The target was a bacterial DUF3168 domain-containing protein.

Target sequence: MVGYMTLADVKNALLGVLPGKVYHHFAATGAVAPYIVWAEDGQSGSLYGDGKMVKQVMEGTIDLFTKQEYDPLFSEIQHALNNAGIGFRLNSVQFEEDTQIFHHEWVWNIPMGV

Starting minibinder: SEVRRFLALSEEAQQREGYRMTEQVIQEARERFARRGEEPSVEELRRARKERVRQFLLEAAREQERQEARRRRR

Folding the sequences together gives this model.
């Protein structure tokens, strides 16, 4: 299949939105909002033909942390994912009262080759 | 402690250690499910990873506060 993707494609899409503030798996202990954390979670689906895997989908998470309600970064992240051909769904939006941070979480998915 | 060691690492080393830690959590979850003859879903792996990260970062924040308090007493 043409158009297979890698984890680097997810990272690069996010870097285009917020360079210098994108973290893989863990935010640095000194990270200041706004920042983005992303991670892979595992294979969410596969297709087999003649007993061999012919297609698979990798699934993961993107977290945006921001001090601004209605931060335009929310839409910018979604546009960047669409432009890169990365599937996604909004999973939750929460306000963390302890830190006064708006926390947006997406689940992303990409087609991975065989 | 594991947390104390983590806090002393450079930002780059913290990223490598964080990655190692999440891989360990996923492996442990798979082993736990395998003892029941099962495999965890992607959602169960995600939950395990995020909970471990949350707990570790909370503990790191507490350790930083303890270190600051000790510094003030000197």
């Amino acid at each position: 299949m043409v158009g297979y993707m890698t984890l680097a494609d997810v990272k690069n899409a996010l870097l285009g939105v917020l360079p210098g503030k994108v973290y893989h798996h863990f935010a640095a202990t000194g990270a200041v909002a706004p920042y983005i954390v992303w991670a892979e979670d595992g294979q969410s689906g596969s297709l087999y033909g003649d007993g061999k895997m012919v297609k698979q989908v990798m699934e993961g998470t993107i977290d945006l942390f921001t001090k601004q309600e209605y931060d335009p970064l929310f839409s910018e992240i979604q546009h960047a994912l669409n432009n890169a051909g990365i599937g996604f769904r909004l999973n939750s939006v929460q306000f963390e009262e302890d830190t006064q941070i708006f926390h947006h979480e997406w689940v992303w998915n990409i087609p991975m080759g065989v | 402690s594991e947390v104390r060691r983590f806090l002393a690492l450079s930002e780059e080393a913290q990223q490598r250690e964080g990655y190692r830690m999440t891989e360990q959590v996923i492996q442990e979850a798979r082993e736990r499910f395998a003892r029941r003859g099962e495999e965890p879903s992607v959602e169960e792996l995600r939950r395990a990873r995020k909970e471990r990260v949350r707990q570790f970062l909370l503990e790191a924040a507490r350790e930083q506060e303890r270190q600051e308090a000790r510094r003030r007493r000197r």

All structures and binding outcomes here were predicted by computer, and none was measured.

## Mutant 1: Phe6 and Glu43

The thing to know about aspartate in place of both Phe6 and Glu43 of the binder was that it weakened the predicted interaction. Phe6 had rested against target Phe26, while Glu43 had only grazed target Arg89. The mutant could not be placed reliably on the target. Trading an aromatic contact for a charge was a plausible cause, though the two changes were not separated.

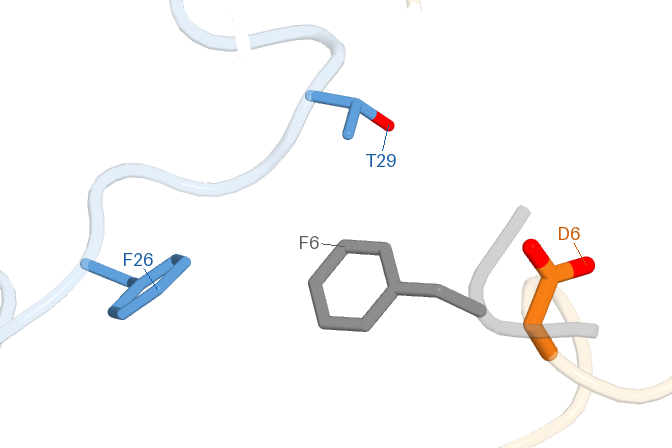
Aspartate (orange) in place of binder Phe6 (gray), overlaid on the earlier pose, with target Phe26 and Thr29 in blue. Dashes in these pictures mark polar contacts in a single prediction; the discussion ignores those that don't recur across predictions.

## Mutant 2: Phe6 and Lys50

With isoleucine in place of Phe6 and arginine in place of Lys50, the binder was predicted to fall far short of the incumbent, still the starting design. Lys50 had formed salt bridges with target Asp63 and Glu105. No dependable pose emerged. Since hydrophobicity and charge were preserved, side-chain shape may have mattered at either site.

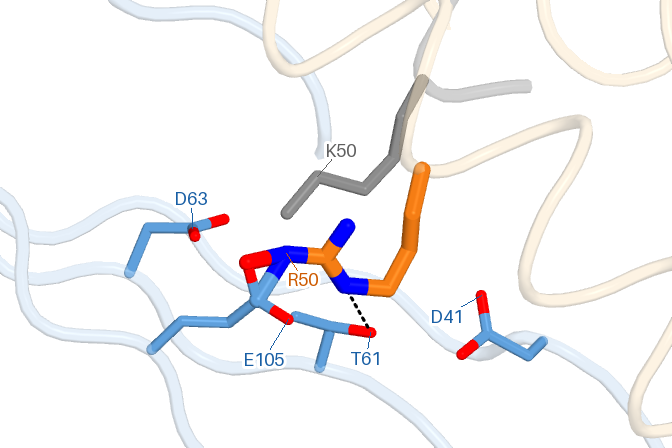
Arginine in place of binder Lys50, with target Asp41, Thr61, Asp63 and Glu105.

## Mutant 3: Gln15 and Val42

Two changes were made to the binder: serine in place of Gln15 and threonine in place of Val42. Predicted binding declined. Gln15 had hydrogen-bonded to the backbone of target Phe26, and Val42 had lain across target strand residues Asp41 to Ser44 and Glu59. The new pose was uncertain, but serine may have been too short for that bond, or threonine too polar for that packing.

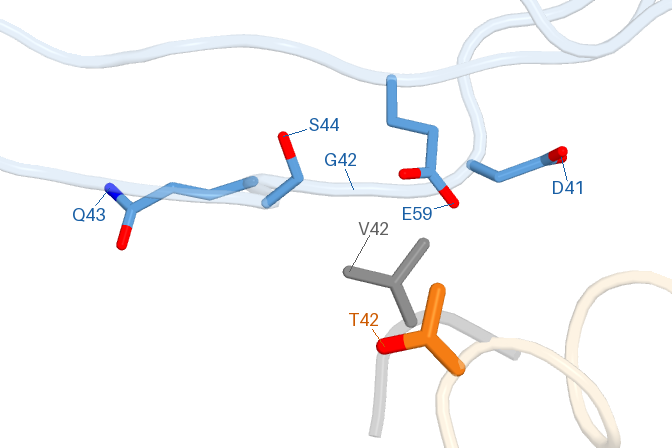
Threonine in place of binder Val42, with target Asp41 to Ser44 and Glu59.

## Mutant 4: Tyr19 and Val42

The outcome of valine in place of Tyr19 and glutamate in place of Val42 was a large loss in modelled engagement. Tyr19 had leaned on target His25. The mutant's contacts could not be trusted, although a carboxylate at binder position 42 would probably have been repelled by target Asp41 and Glu59.

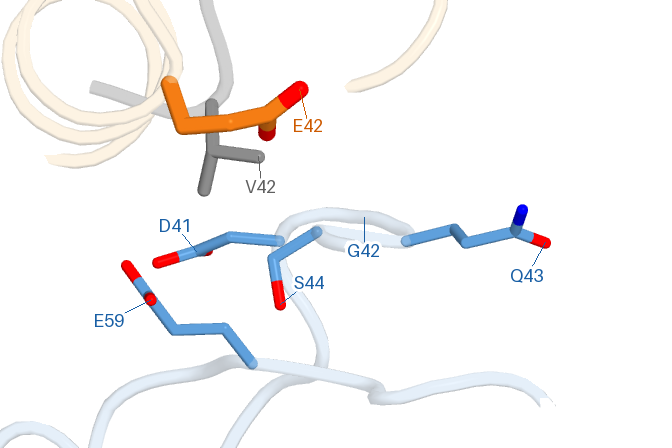
Glutamate in place of binder Val42, with target Asp41 to Ser44 and Glu59.

## Mutant 5: Phe6 and Leu45

For leucine in place of Phe6 and arginine in place of Leu45, the binding outlook was predicted to be strongly negative. Leu45 had only brushed target Asp41. Arginine could in principle have paired with that acid, but no convincing complex formed. Loss of the Phe6 ring was again a suspect.

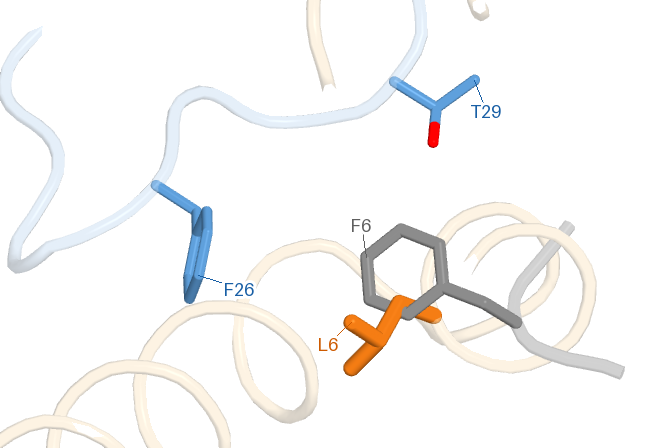
Leucine in place of binder Phe6, with target Phe26 and Thr29.

## Mutant 6: Tyr19 and Thr22

The thing to know about glutamate in place of Tyr19 and glycine in place of Thr22 was that together they greatly strengthened the predicted interaction. Both original residues, on the binder's second helix, had engaged target His25, tyrosine by packing and threonine by a hydrogen bond. Glu19 instead lay against target His24, and Gly22 only skimmed His25 and Phe26.

Elsewhere, binder Glu11 gained a hydrogen bond to target Tyr23, binder Gln14 bonded to the side chain and backbone of target Thr29, and binder Phe6 traded target Phe26 for Thr29. Smaller side chains may have let the helix settle differently along the target loop, though neither change could be credited alone. This mutant became the incumbent.

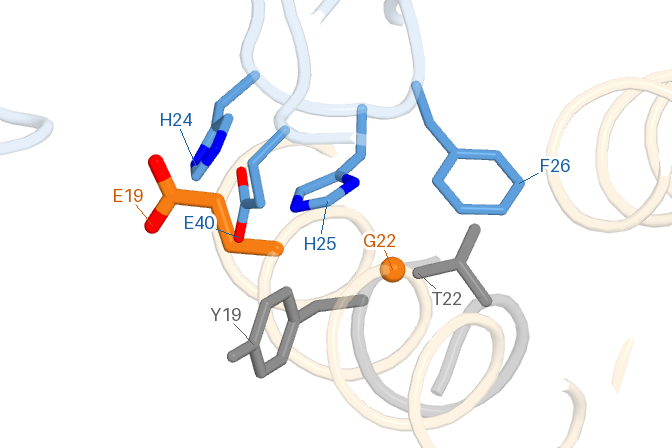
Glutamate and glycine in place of binder Tyr19 and Thr22, with target His24, His25, Phe26 and Glu40.

## Mutant 7: Phe56

With tryptophan in place of Phe56, on the third helix, the binder was predicted to underperform the incumbent badly. Either ring contacted target Phe26, but binder Leu57 lost its contact with that residue, and binder Glu11 came off target Ala28. The larger ring may have nudged the loop away from those partners.

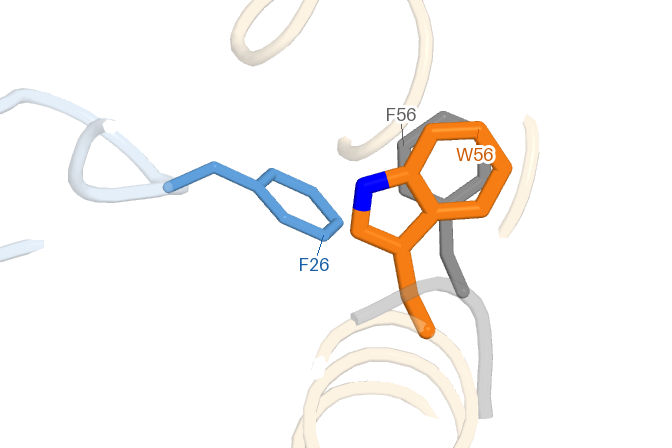
Tryptophan in place of binder Phe56, with target Phe26.

## Mutant 8: Glu11 and Gln14

The binder received lysine in place of Glu11 and histidine in place of Gln14. The computed outcome for binding was a steep decline. The original pair had hydrogen-bonded to target Tyr23 and Thr29, respectively. Disruption of those bonds was a reasonable guess, but the mutant's placement was too uncertain to confirm it.

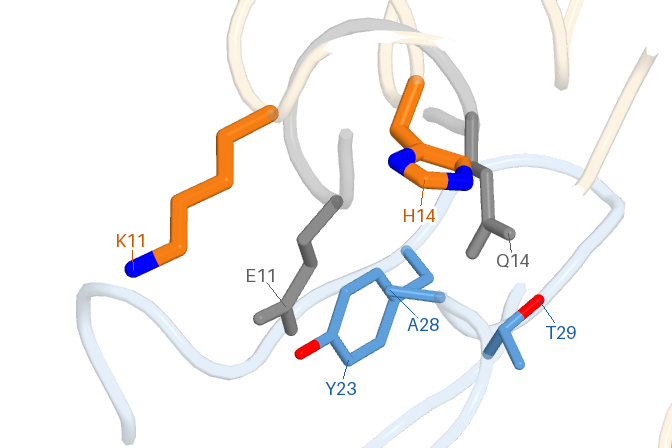
Lysine and histidine in place of binder Glu11 and Gln14, with target Tyr23, Ala28 and Thr29.

## Mutant 9: Glu17

The outcome of tyrosine in place of Glu17 was a large loss in predicted engagement. Glu17, on the second helix, had made no consistent target contact, and tyrosine scarcely reached target Phe26. Binder Phe6 regained Phe26 and binder Gln15 bonded to the backbone of target His24, while binder Glu11 lost its bond to target Tyr23. This mixed exchange did not explain so large a drop.

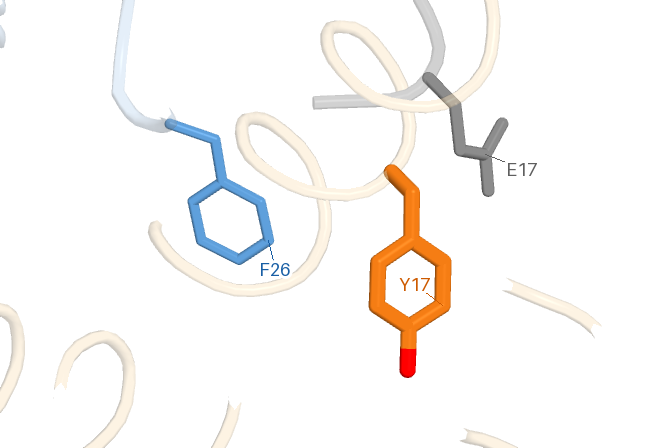
Tyrosine in place of binder Glu17, with target Phe26.

## Mutant 10: Phe6 and Phe56

For methionine in place of Phe6 and leucine in place of Phe56, the computed binding outlook was sharply negative. In the incumbent these rings had met target Thr29 and Phe26, respectively. No reliable arrangement was found for the mutant. Both replacements were hydrophobic, suggesting that at least one site also needed a ring's flat face.

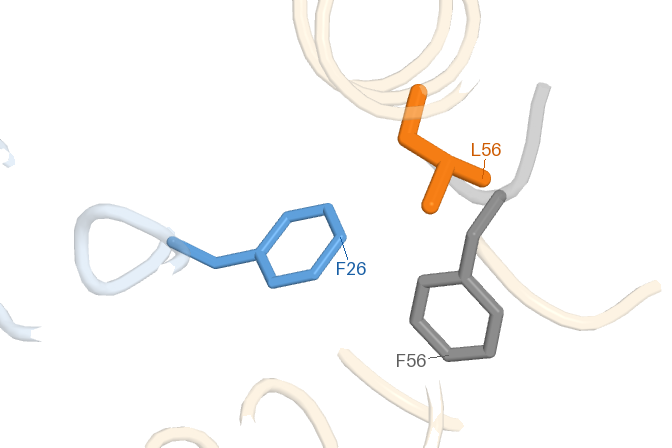
Leucine in place of binder Phe56, with target Phe26.

## Mutant 11: Glu11 and Arg46

The thing to know about asparagine in place of Glu11 and lysine in place of Arg46 was that they greatly weakened the modelled interaction. Arg46 had formed salt bridges with target Asp41 and Glu59, despite the like charge of target Arg89 nearby. The new pose was unresolved. Lysine may have spanned the acids less well than arginine's forked tip, or asparagine may have fallen short of target Tyr23.

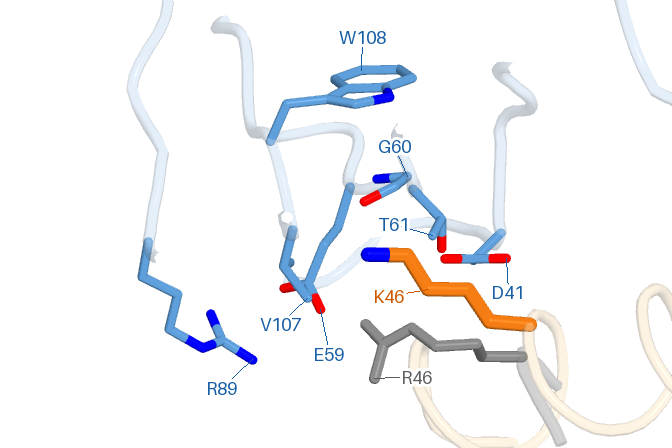
Lysine in place of binder Arg46, overlaid on the earlier pose, with target Asp41, Glu59 and Arg89 among the residues drawn.

## Mutant 12: Glu11 and Arg46

With glycine in place of Glu11 and tyrosine in place of Arg46, the binder was expected to trail the incumbent by a wide margin. It found no well-defined position on the target. Glycine offered no side chain to target Tyr23 or Ala28, and neutral tyrosine could not replace arginine's salt bridges, so either change could have been responsible.

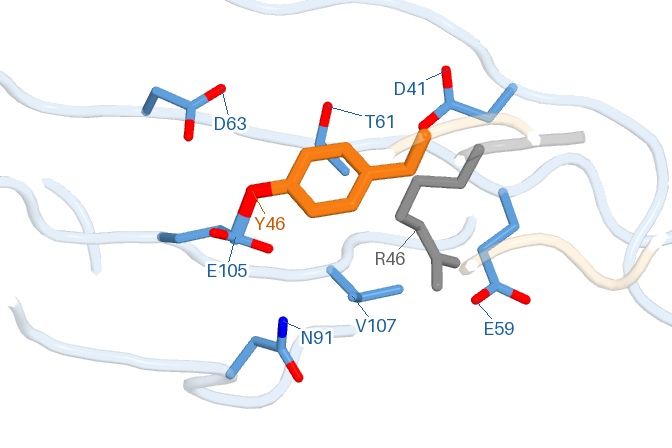
Tyrosine in place of binder Arg46, with target residues including Asp41, Glu59 and Thr61.

## Mutant 13: Glu11 and Phe56

Two changes were made: lysine in place of Glu11 and methionine in place of Phe56. Predicted binding fell steeply. Lys11 stayed against target Ala28 but hydrogen-bonded to the backbone of Thr29 instead of to Tyr23. Met56 still touched target Phe26, though a flexible chain may have been a poor substitute for a ring there.

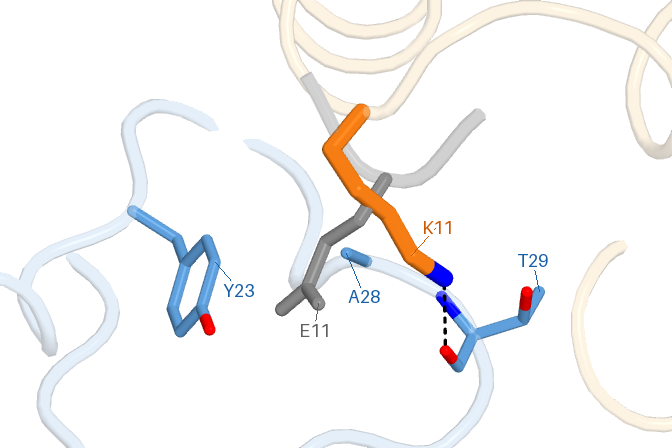
Lysine in place of binder Glu11, with target Tyr23, Ala28 and Thr29.

## Mutant 14: Lys50

The outcome of arginine in place of Lys50, this time alone, was a large loss in computed engagement. Arginine kept the salt bridges to target Asp63 and Glu105 and added packing against Glu105. Farther off, binder Gln15 gained a bond to the backbone of target His24, and binder Glu11 lost its bond to target Tyr23. The local contacts did not explain the loss, although the bulkier group may have shifted the whole binder.

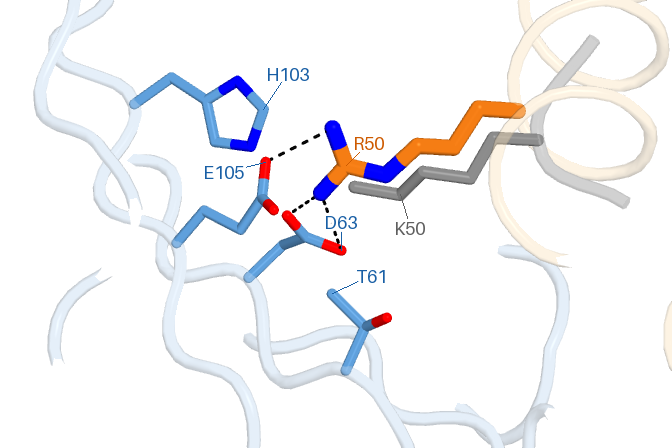
Arginine in place of binder Lys50, with target Thr61, Asp63, His103 and Glu105.

## Mutant 15: Gly18 and Phe56

For arginine in place of Gly18 and tryptophan in place of Phe56, the predicted binding outlook was positive. Gly18 had made only glancing contact with target His24 to Phe26, whereas arginine lay against Phe26 and Ala28. Trp56 kept the contact with target Phe26. Binder Phe6 and Leu7 lost their packing against target Thr29, and binder Glu11 its bond to target Tyr23, so that bond was evidently dispensable.

Tryptophan alone had done poorly on the same incumbent in mutant 7, so Arg18 made the difference, perhaps by filling space beside the loop that glycine had left empty. Both changes were carried into the new incumbent.

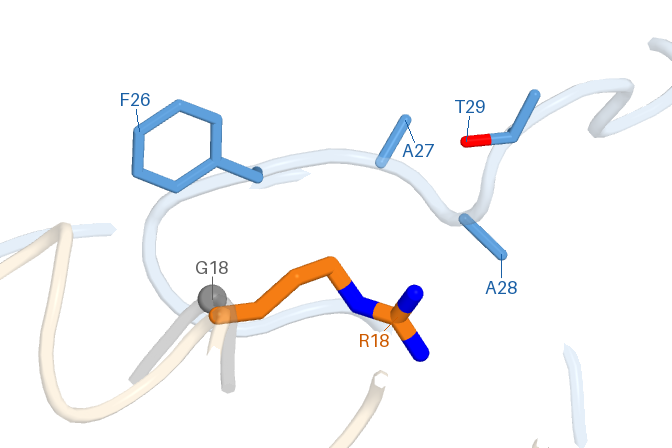
Arginine in place of binder Gly18, with target Phe26, Ala27, Ala28 and Thr29.

## Mutant 16: Arg49 and Lys50

The thing to know about lysine in place of Arg49 and glutamate in place of Lys50 was that they severely weakened the predicted interaction. Arg49 had formed a salt bridge with target Asp41. No trustworthy pose remained, but reversing the charge opposite target Asp63 and Glu105 probably turned attraction into repulsion. The share due to Lys49 was unknown.

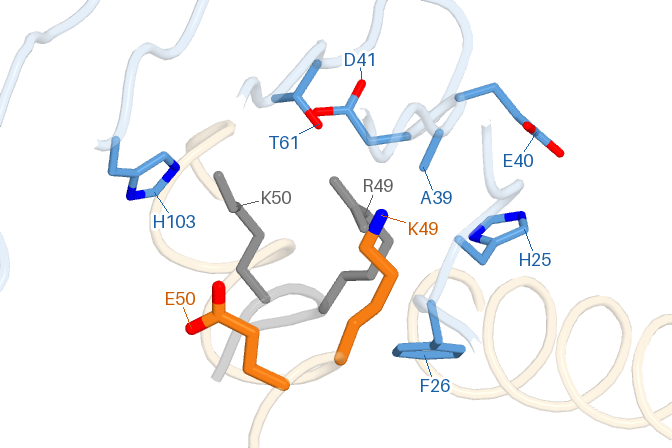
Lysine and glutamate in place of binder Arg49 and Lys50, with target residues including Ala39, Asp41 and Thr61.

## Mutant 17: Phe6

With isoleucine in place of Phe6, the binder was predicted to lag far behind the incumbent. By then Phe6 only grazed target Thr29, and the mutant had no clear placement, so contacts gave little explanation. The ring may have helped position the first helix within the binder, consistent with the losses in mutants carrying aspartate, leucine or methionine there.

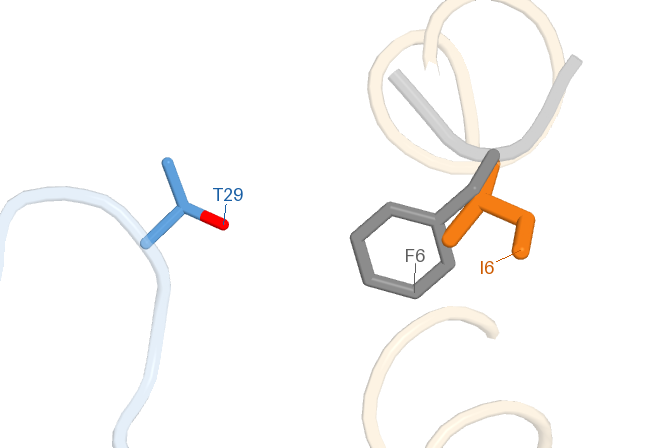
Isoleucine in place of binder Phe6, with target Thr29.

## Mutant 18: Met21

One change was made to the second helix: phenylalanine in place of Met21. The outcome for predicted binding was an improvement. Both side chains contacted target Phe26, but the rigid ring may have fitted it more closely. Binder Phe6 returned to Phe26, and binder Arg18 gained packing against target His24 and a hydrogen bond to its backbone, while binder Glu19 stopped packing there. The change was kept.

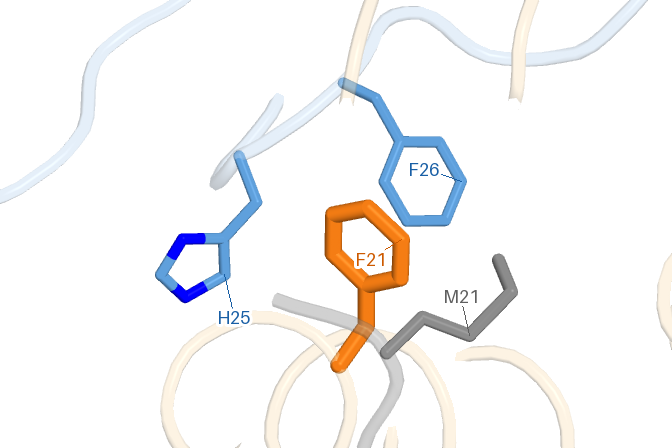
Phenylalanine in place of binder Met21, with target His25 and Phe26.

## The resulting design

Mutant 18 was the best overall, with far better predicted binding than the start. It carried glutamate in place of Tyr19, glycine in place of Thr22, arginine in place of Gly18, tryptophan in place of Phe56 and phenylalanine in place of Met21. Its interface was modelled with confidence.

Final sequence: SEVRRFLALSEEAQQRERERFGEQVIQEARERFARRGEEPSVEELRRARKERVRQWLLEAAREQERQEARRRRR

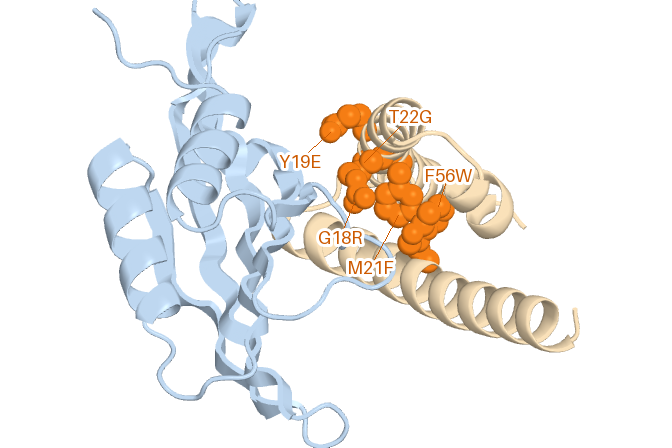
The final complex, with the target pale blue, the binder pale orange and side chains that differ from the start as orange spheres.

## What the predictions favored

At the target's loop, the predictions favored surrounding Phe26 with aromatic rings from binder positions 6, 21 and 56. Binder Arg18 added a long side chain that hydrogen-bonded to the backbones of target His24 and Phe26. Binder Glu19, finally hydrogen-bonded to His24, was favored together with glycine at position 22.

On the target's strands, they favored a small hydrophobic residue alongside basic ones. Binder Val42 covered target Asp41, Gly42 and Glu59. Binder Arg46 paired with target Asp41 and Glu59, binder Arg49 with Asp41, and binder Lys50 with target Asp63 and Glu105.

The clearest things to avoid were isoleucine at binder position 6, tyrosine at 17, arginine at 50, and tryptophan at 56 without Arg18. Paired changes also argued, less directly, against acids at 42 or 50, non-aromatic residues at 6 or 56, and replacing Glu11 or Arg46. Keeping charge or hydrophobicity was not enough to preserve predicted binding, which also appeared to depend on each side chain's shape and its neighbors.